# Mutating a nanobody against a Labilithrix CULT domain-containing protein

Target sequence: MDARTPERPSSSEAESDTRASEEPWVRCADCSAEIAPVAAAISVNGAHLHEFVNPSAITFVVRCFAQAPGAVGVGERSTTWTWFPGFAWEIELCRRCAAHVGWSFHGVSVFYGLIRDRLV

Starting nanobody: QVQLQESGGGLVQAGGSLRLSCAASGRTFSEYIMGWFRQAPGKEREFVAAVSRSGGSTYYADSVKGRFTISRDNAKNTVFLQMNSLKPEDTAVYYCAGIREGGPSGPGKPSRYWGKGTQVTVSS

Co-folded model of the target and the binder:
């Protein structure tokens, strides 16, 4: 037995049952619109999941993605208080229902930080 | 907390123009990103345009870029959508939306408000 197998890709598609679907999209919690492909999930700074607190003491739990075609960027890009040094953030809304689903981060590359509680 | 009322919809021939207005009630209008979304019969609602809190930046869906112009007047609590070169594909109910952001520098909780919609019909 390997005592330290580092990762578990979801290798076993042992769907235990019926209709438990492997949803290929992360969806807007409010309207179910497709926001980002599950396959676009990435790690940034060594983690997929990040917790941040803004100056108003609001906590955001953020998942990182390489693409989010179901979101639309609005608002000006800003480096002010950025959570990812070297990246300017821009607000991202669900393109169907305007829910604030996260931010895009623009620097040496572009990635998306999506708010976990706004996704299903 | 904020109430939004659209006006200015109607019937217009292809190639024509129409100007939508959205009046907002509430003293916090300047804290909202304002936007327009639309829903055509049998289709999902989609983003059309947005304008920053100050009015200094605007954003458009590719399908309307160059034809539509969003603007706002914070003194009158009003956002506008000027629609030029209208096509039958622009036929939809148009909804005004107010979006309060949260984020790295933003002060408030995220929230979102909708108007009741105004019908735009573009005849061919």
């Amino acid at each position: 037995m390997d005592a330290r197998t580092p990762e578990r890709p979801s290798s076993s598609e042992a769907e235990s049952d019926t209709r438990a679907s492997e949803e290929p999209w992360v969806r807007c919690a409010d309207c179910s619109a497709e926001i980002a492909p599950v396959a676009a999930a990435i790690s940034v700074n060594g983690a997929h999941l990040h917790e941040f607190v803004n100056p108003s003491a609001i906590t955001f739990v953020v998942r990182c993605f390489a693409q989010a075609p179901g979101a639309v960027g609005v608002g000006e890009r800003s480096t002010t208080w950025t959570w990812f040094p070297g990246f300017a953030w821009e607000i991202e809304l669900c393109r169907r229902c305007a829910a604030h689903v996260g931010w895009s981060f623009h620097g040496v590359s572009v990635f998306y930080g999506l708010i976990r509680d706004r996704l299903v | 907390q904020v109430q939004l009322q659209e006006s200015g919809g109607g019937l217009v021939q292809a190639g024509g123009s129409l100007r939508l207005s959205c009046a907002a009630s509430g003293r916090t209008f300047s804290e909202y990103i304002m936007g327009w979304f639309r829903q055509a019969p049998g289709k999902e609602r989609e983003f059309v345009a947005a304008v920053s809190r100050s009015g200094g930046s605007t954003y458009y869906a590719d399908s309307v870029k160059g034809r539509f112009t969003i603007s706002r007047d914070n003194a009158k609590n009003t956002v506008f959508l000027q629609m030029n070169s209208l096509k039958p594909e622009d036929t939809a109910v148009y909804y005004c939306a107010g979006i309060r952001e949260g984020g790295p520098s933003g002060p408030g909780k995220p929230s979102r408000y909708w108007g009741k919609g105004t019908q735009v019909t573009v005849s061919s």

The site on this CULT domain-containing protein includes a tryptophan cluster (Trp81, Trp83, Trp89, Trp103), which meets the nanobody's CDR3, and a loop from Arg95 to His100, which meets framework and CDR3 residues. CDR1 and CDR2 lie against target Val74. Numbering is sequential along each chain and follows no antibody scheme.

All structures and binding effects here are computed, and none is measured. Each mutant is made from the incumbent, the best nanobody so far, and compared with it.

## p.Pro107Gly

Would you expect p.Pro107Gly in CDR3 to help the nanobody engage the target?

Yes, it is predicted to help, and this mutant becomes the incumbent. Glycine keeps proline's backbone hydrogen bond to target Ser56. Binder Ser105 gains contact with target Trp89, while binder Gly102 loses a hydrogen bond to target His100. Removing the ring may let the loop settle more comfortably.

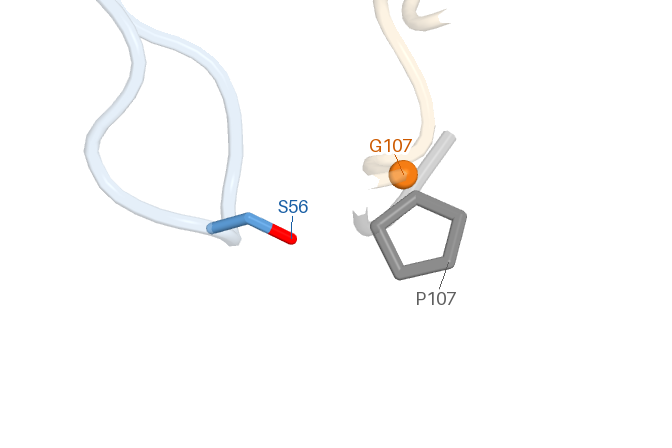
The p.Pro107Gly mutation beside target Ser56, with the old residue gray, the new one orange and the target blue. Throughout, dashed lines are the polar contacts of just the one model drawn; the description keeps to bonds found in a majority of the models.

## p.Ile33Ala, p.Ser52Gln and p.Ser105Lys

How does binding shift, if at all, with p.Ile33Ala, p.Ser52Gln and p.Ser105Lys, one in each CDR?

Predicted binding shifts sharply downward, so the incumbent stays. Alanine gives up isoleucine's contact with target Val74. Glutamine still touches target Glu76, and lysine target Trp81 and Trp89. The lost hydrophobic contact may matter, but no mutation is tested alone.

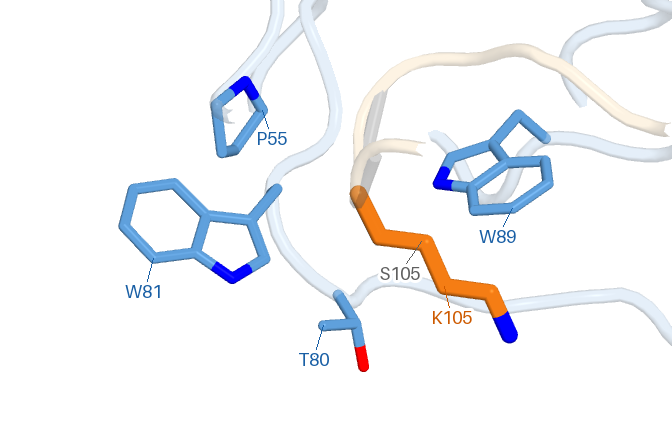
The p.Ser105Lys mutation with target Pro55, Thr80, Trp81 and Trp89.

## p.Ser105Ile

Where does p.Ser105Ile stand relative to the incumbent?

Behind it in predicted binding. Isoleucine adds target Thr80 to serine's contacts with Trp81 and Trp89, but binder Gly106 loses its backbone hydrogen bond to target Asn54. The branched side chain may disturb the loop.

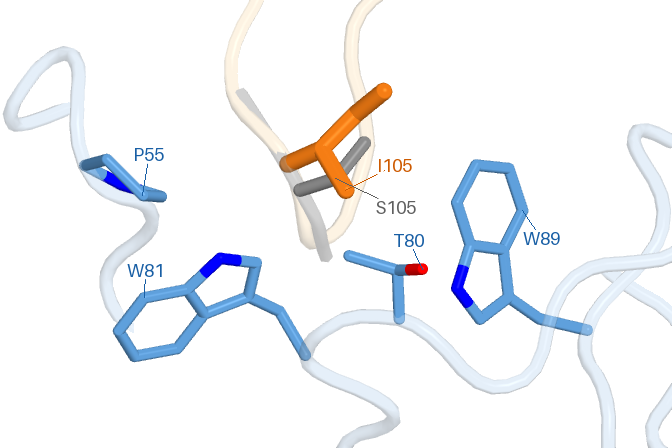
The p.Ser105Ile mutation near target Thr80, Trp81 and Trp89.

## p.Gly102Ala, p.Ser105Asp and p.Pro110Asp

Should p.Gly102Ala, p.Ser105Asp and p.Pro110Asp together help CDR3 engage the target?

Yes, they are expected to help, and all three are carried forward. Binder Asp110 keeps proline's contact with target His100, adding a hydrogen bond to it and a salt bridge to target Arg118. Binder Ala102 touches target Phe60, whereas glycine made a backbone hydrogen bond to target Trp103, a bond alanine also makes in later models. Binder Asp105 retains serine's tryptophan contacts. The charge pair is a plausible contributor, though the credit belongs to the set.

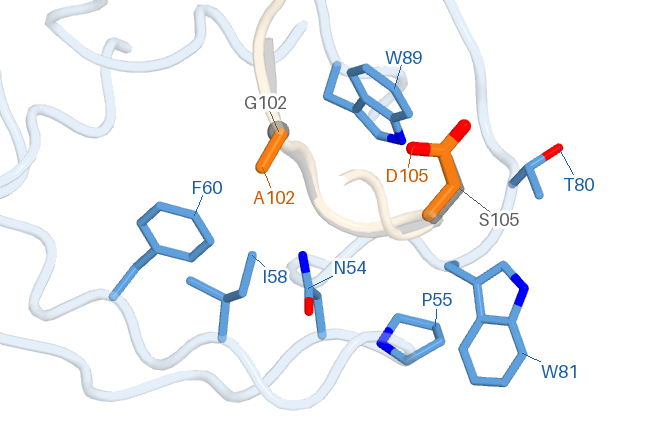
The p.Ser105Asp and p.Gly102Ala mutations with target Phe60, Trp81 and Trp89.

## p.Glu101Ala

Can you tell me how binding shifts with p.Glu101Ala in CDR3?

It shifts upward in the prediction, giving a new incumbent. Alanine still touches target Ile91 and His100, though no longer Leu93. This partly hydrophobic patch may prefer a small side chain to a long, charged one.

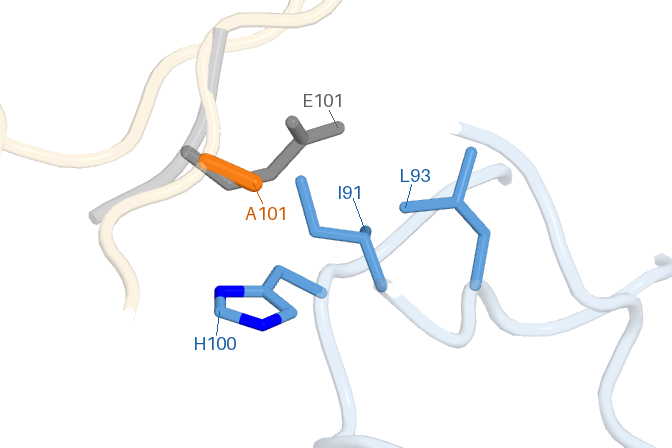
The p.Glu101Ala mutation with target Ile91, Leu93 and His100.

## p.Tyr59Phe

Where does p.Tyr59Phe in CDR2 stand against the incumbent?

About level in predicted binding, so tyrosine stays. Phenylalanine rests on target Val74 and Gly75 but loses the Gly73 contact and the hydrogen bond to the Gly75 backbone. The hydroxyl appears to contribute little.

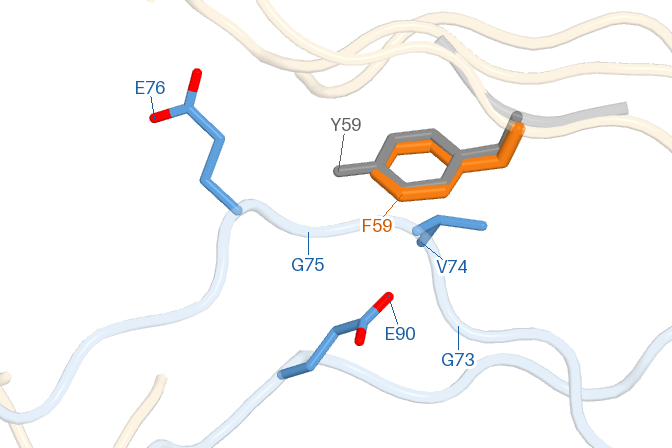
The p.Tyr59Phe mutation beside target Gly73, Val74 and Gly75.

## p.Gly103Pro

Would you expect p.Gly103Pro in CDR3 to help?

No, it is predicted to hinder engagement and is dropped. Proline keeps the backbone hydrogen bond to target Asn54 and reaches target Trp89, while binder Phe47 loses contact with target Val74. The loop may need glycine's flexibility or small size here.

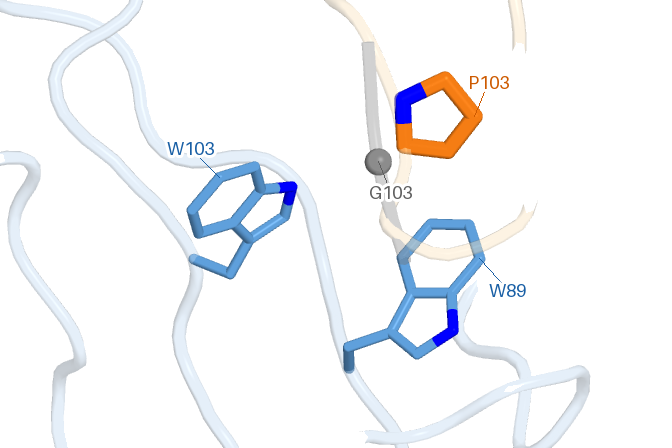
The p.Gly103Pro mutation with target Trp89 and Trp103.

## p.Ala101Leu

How does binding shift, if at all, with p.Ala101Leu?

Computed binding falls steeply, so alanine stays. Leucine adds target Leu93 to alanine's contacts, but binder Ala102 loses its backbone hydrogen bond to target Trp103, and binder Arg112 comes near the similarly charged target Arg118. The extra bulk may displace the loop.

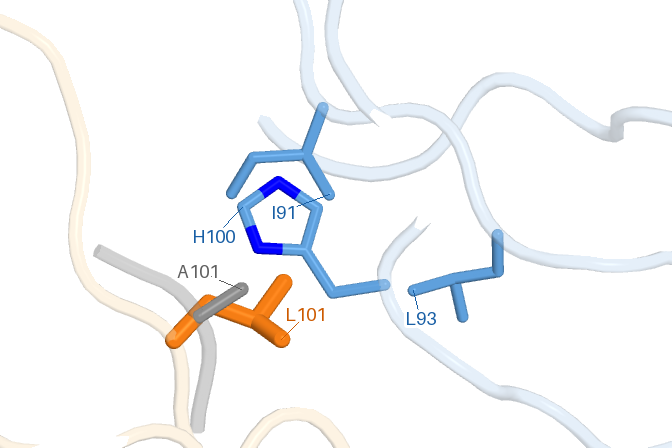
The p.Ala101Leu mutation with target Ile91, Leu93 and His100.

## p.Tyr59Trp

Where would you place p.Tyr59Trp relative to the incumbent?

It is modelled as roughly level and is not kept. Tryptophan covers target Val74 and Gly75 and reaches Glu76, giving up tyrosine's Gly73 contact and hydrogen bond. Each aromatic ring tried seems adequate for this surface.

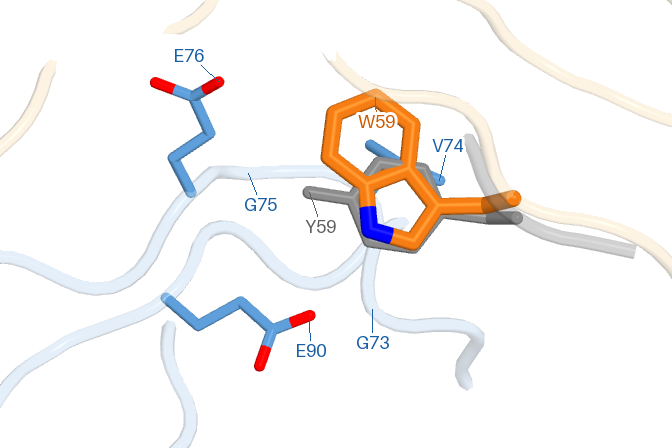
The p.Tyr59Trp mutation beside target Val74, Gly75 and Glu76.

## p.Ala101Ser, p.Ala102Ile and p.Gly107Phe

Should p.Ala101Ser, p.Ala102Ile and p.Gly107Phe help engagement?

No, together they are expected to hinder it, and the incumbent holds. Serine keeps alanine's contacts, and isoleucine adds target Ile58 and Phe60. Phenylalanine finds no lasting partner, and the backbone bond to target Ser56 passes from binder position 107 to Gly106. Binder Arg45 also loses its hydrogen bond to the target Arg96 backbone. No single mutation can be blamed.

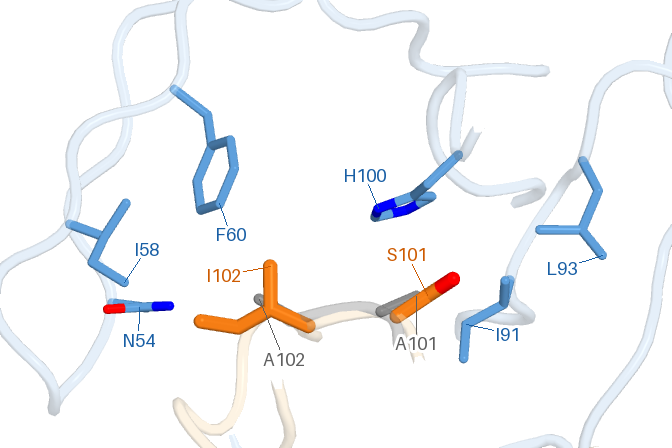
The p.Ala102Ile and p.Ala101Ser mutations with target Ile58, Phe60, Ile91 and His100.

## p.Ser57Tyr, p.Gly103Thr and p.Asp110Gln

Which way, if either, does binding move with p.Ser57Tyr in CDR2 plus p.Gly103Thr and p.Asp110Gln in CDR3?

Downward, by prediction, so none is kept. Tyrosine touches target Glu76 without serine's hydrogen bond. Glutamine holds target His100 but loses the salt bridge to target Arg118. Threonine adds contacts with target Trp89 and Ile91. Either the lost polar bonds or the replaced glycine could be responsible.

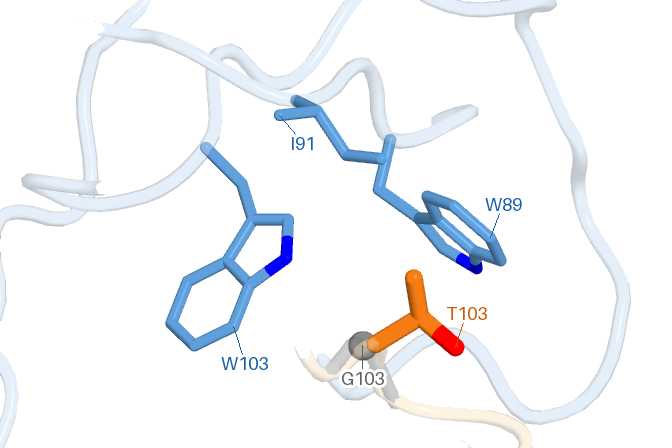
The p.Gly103Thr mutation with target Trp89, Ile91 and Trp103.

## p.Ala102His

Where does p.Ala102His stand against the incumbent?

About level in computed binding, and alanine remains. Histidine keeps the backbone bond to target Trp103 and adds contacts with target Ile58 and Phe60, but binder Asp110 lets go of target His100. These gains and losses may cancel.

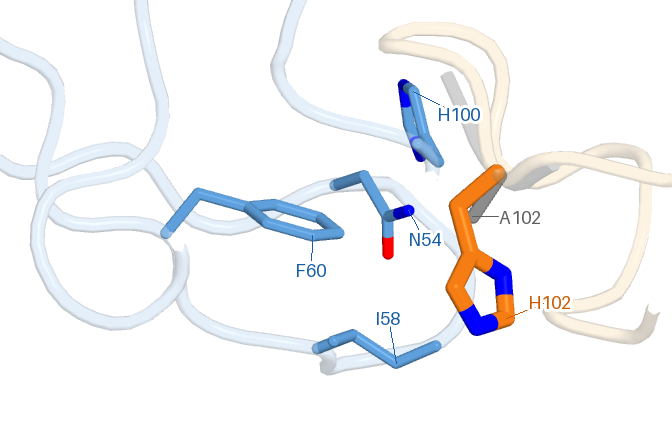
The p.Ala102His mutation near target Ile58, Phe60 and His100.

## p.Gly106Arg, p.Gly108Ser and p.Arg112Tyr

Would you expect p.Gly106Arg, p.Gly108Ser and p.Arg112Tyr in CDR3 to help?

No, they are predicted to hinder engagement greatly and are discarded. Both glycines only graze the target. In their places, arginine makes a backbone hydrogen bond to target Asn54 and serine has no consistent contact. Tyrosine trades binder Arg112's salt bridge to target Asp30 and hydrogen bond to Cys97 for bonds to the target backbone at Ala98 and His100. Several framework contacts with target Arg96 also vanish. Losing the salt bridge may unseat this region, though that effect is not isolated.

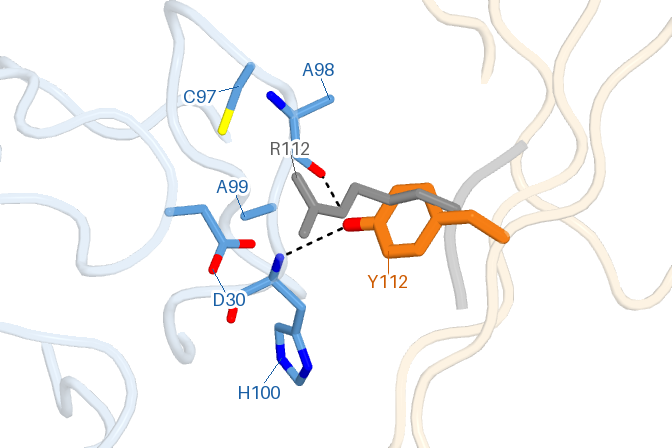
The p.Arg112Tyr mutation with target Asp30, Cys97, Ala98 and His100.

## p.Ala101Gln

How does binding shift, if at all, with p.Ala101Gln?

Modelled binding shifts downward, so alanine stays. Glutamine touches the same target residues, Ile91 and His100, but binder Ala102 and Arg45 lose their hydrogen bonds to target Trp103 and Arg96, respectively. Glutamate, leucine and glutamine all trail alanine, which suggests a size limit.

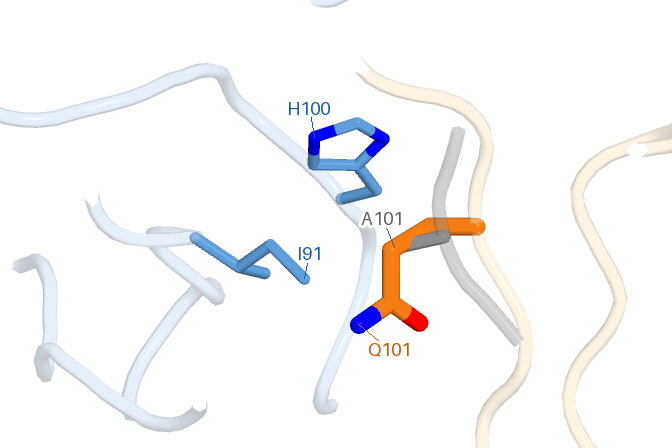
The p.Ala101Gln mutation beside target Ile91 and His100.

## p.Asp105Asn

Where does p.Asp105Asn stand relative to the incumbent?

Essentially level in the prediction, and aspartate remains. Both side chains lie against target Trp81 and Trp89, so the negative charge seems dispensable.

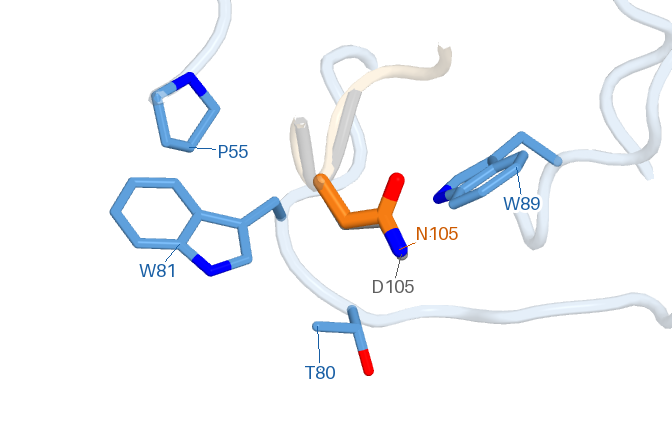
The p.Asp105Asn mutation near target Trp81 and Trp89.

## p.Ser54Asn

Should p.Ser54Asn in CDR2 help?

No, predicted engagement seems unaffected, and serine stays. Asparagine merely brushes target Glu76, where serine makes a hydrogen bond, suggesting that this bond matters little.

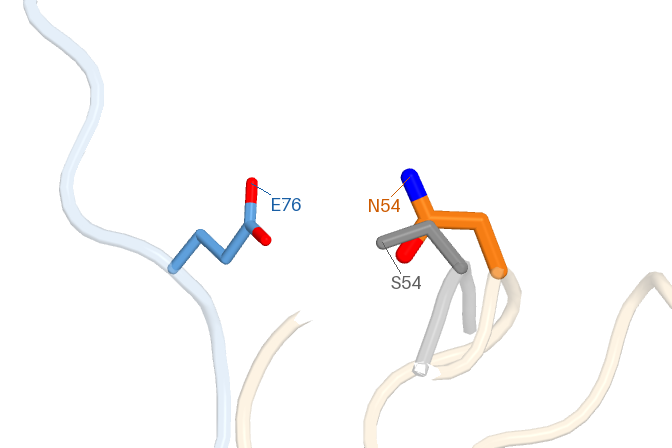
The binder's p.Ser54Asn mutation beside target Glu76.

## p.Ile33Met

Does binding shift with p.Ile33Met in CDR1?

Computed binding hardly shifts, and isoleucine stays. Methionine keeps the contact with target Val74 and reaches Ile91, while binder Arg45 loses its bond to target Arg96. Either hydrophobic side chain appears to serve.

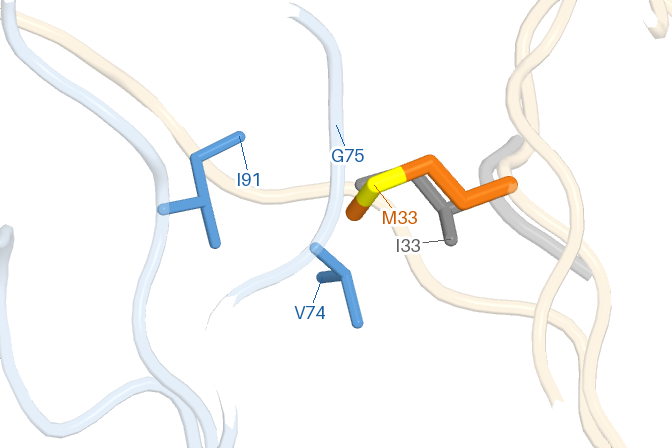
The p.Ile33Met mutation with target Val74, Gly75 and Ile91.

## Which design comes out best?

The last incumbent carries p.Glu101Ala, p.Gly102Ala, p.Ser105Asp, p.Pro107Gly and p.Pro110Asp, all in CDR3. It is predicted to bind far better than the starting nanobody, and its interface is modelled with confidence.

Final nanobody: QVQLQESGGGLVQAGGSLRLSCAASGRTFSEYIMGWFRQAPGKEREFVAAVSRSGGSTYYADSVKGRFTISRDNAKNTVFLQMNSLKPEDTAVYYCAGIRAAGPDGGGKDSRYWGKGTQVTVSS

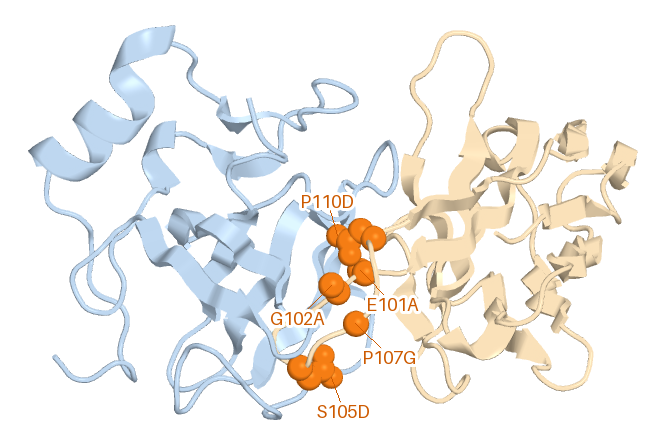
The final complex, with the target pale blue, the binder pale orange and side chains that differ from the start as orange spheres.

## What does this target want from a binder?

The predictions favor small residues in CDR3: alanine at 101 and glycine at 103 and 107. This loop sets binder Pro104 among the target's tryptophans and uses its backbone to bond with target Asn54, Ser56 and Trp103. Aspartate or asparagine suits binder position 105, and 102 accepts alanine or histidine.

They also favor pairing binder Asp110 with target Arg118 and binder Arg112 with target Asp30, although that evidence comes from combined mutations. Near target Val74, an aromatic at binder position 59 and isoleucine or methionine at 33 serve well. Framework residues Phe37, Glu44, Arg45, Phe47 and Trp114 contact the target loop around Arg96, but they, like binder Pro104, are untested by mutation.

The predictions argue against long side chains at binder position 101, proline at 103 and isoleucine at 105. Extra side-chain contact often brings no expected gain when existing interactions are lost elsewhere.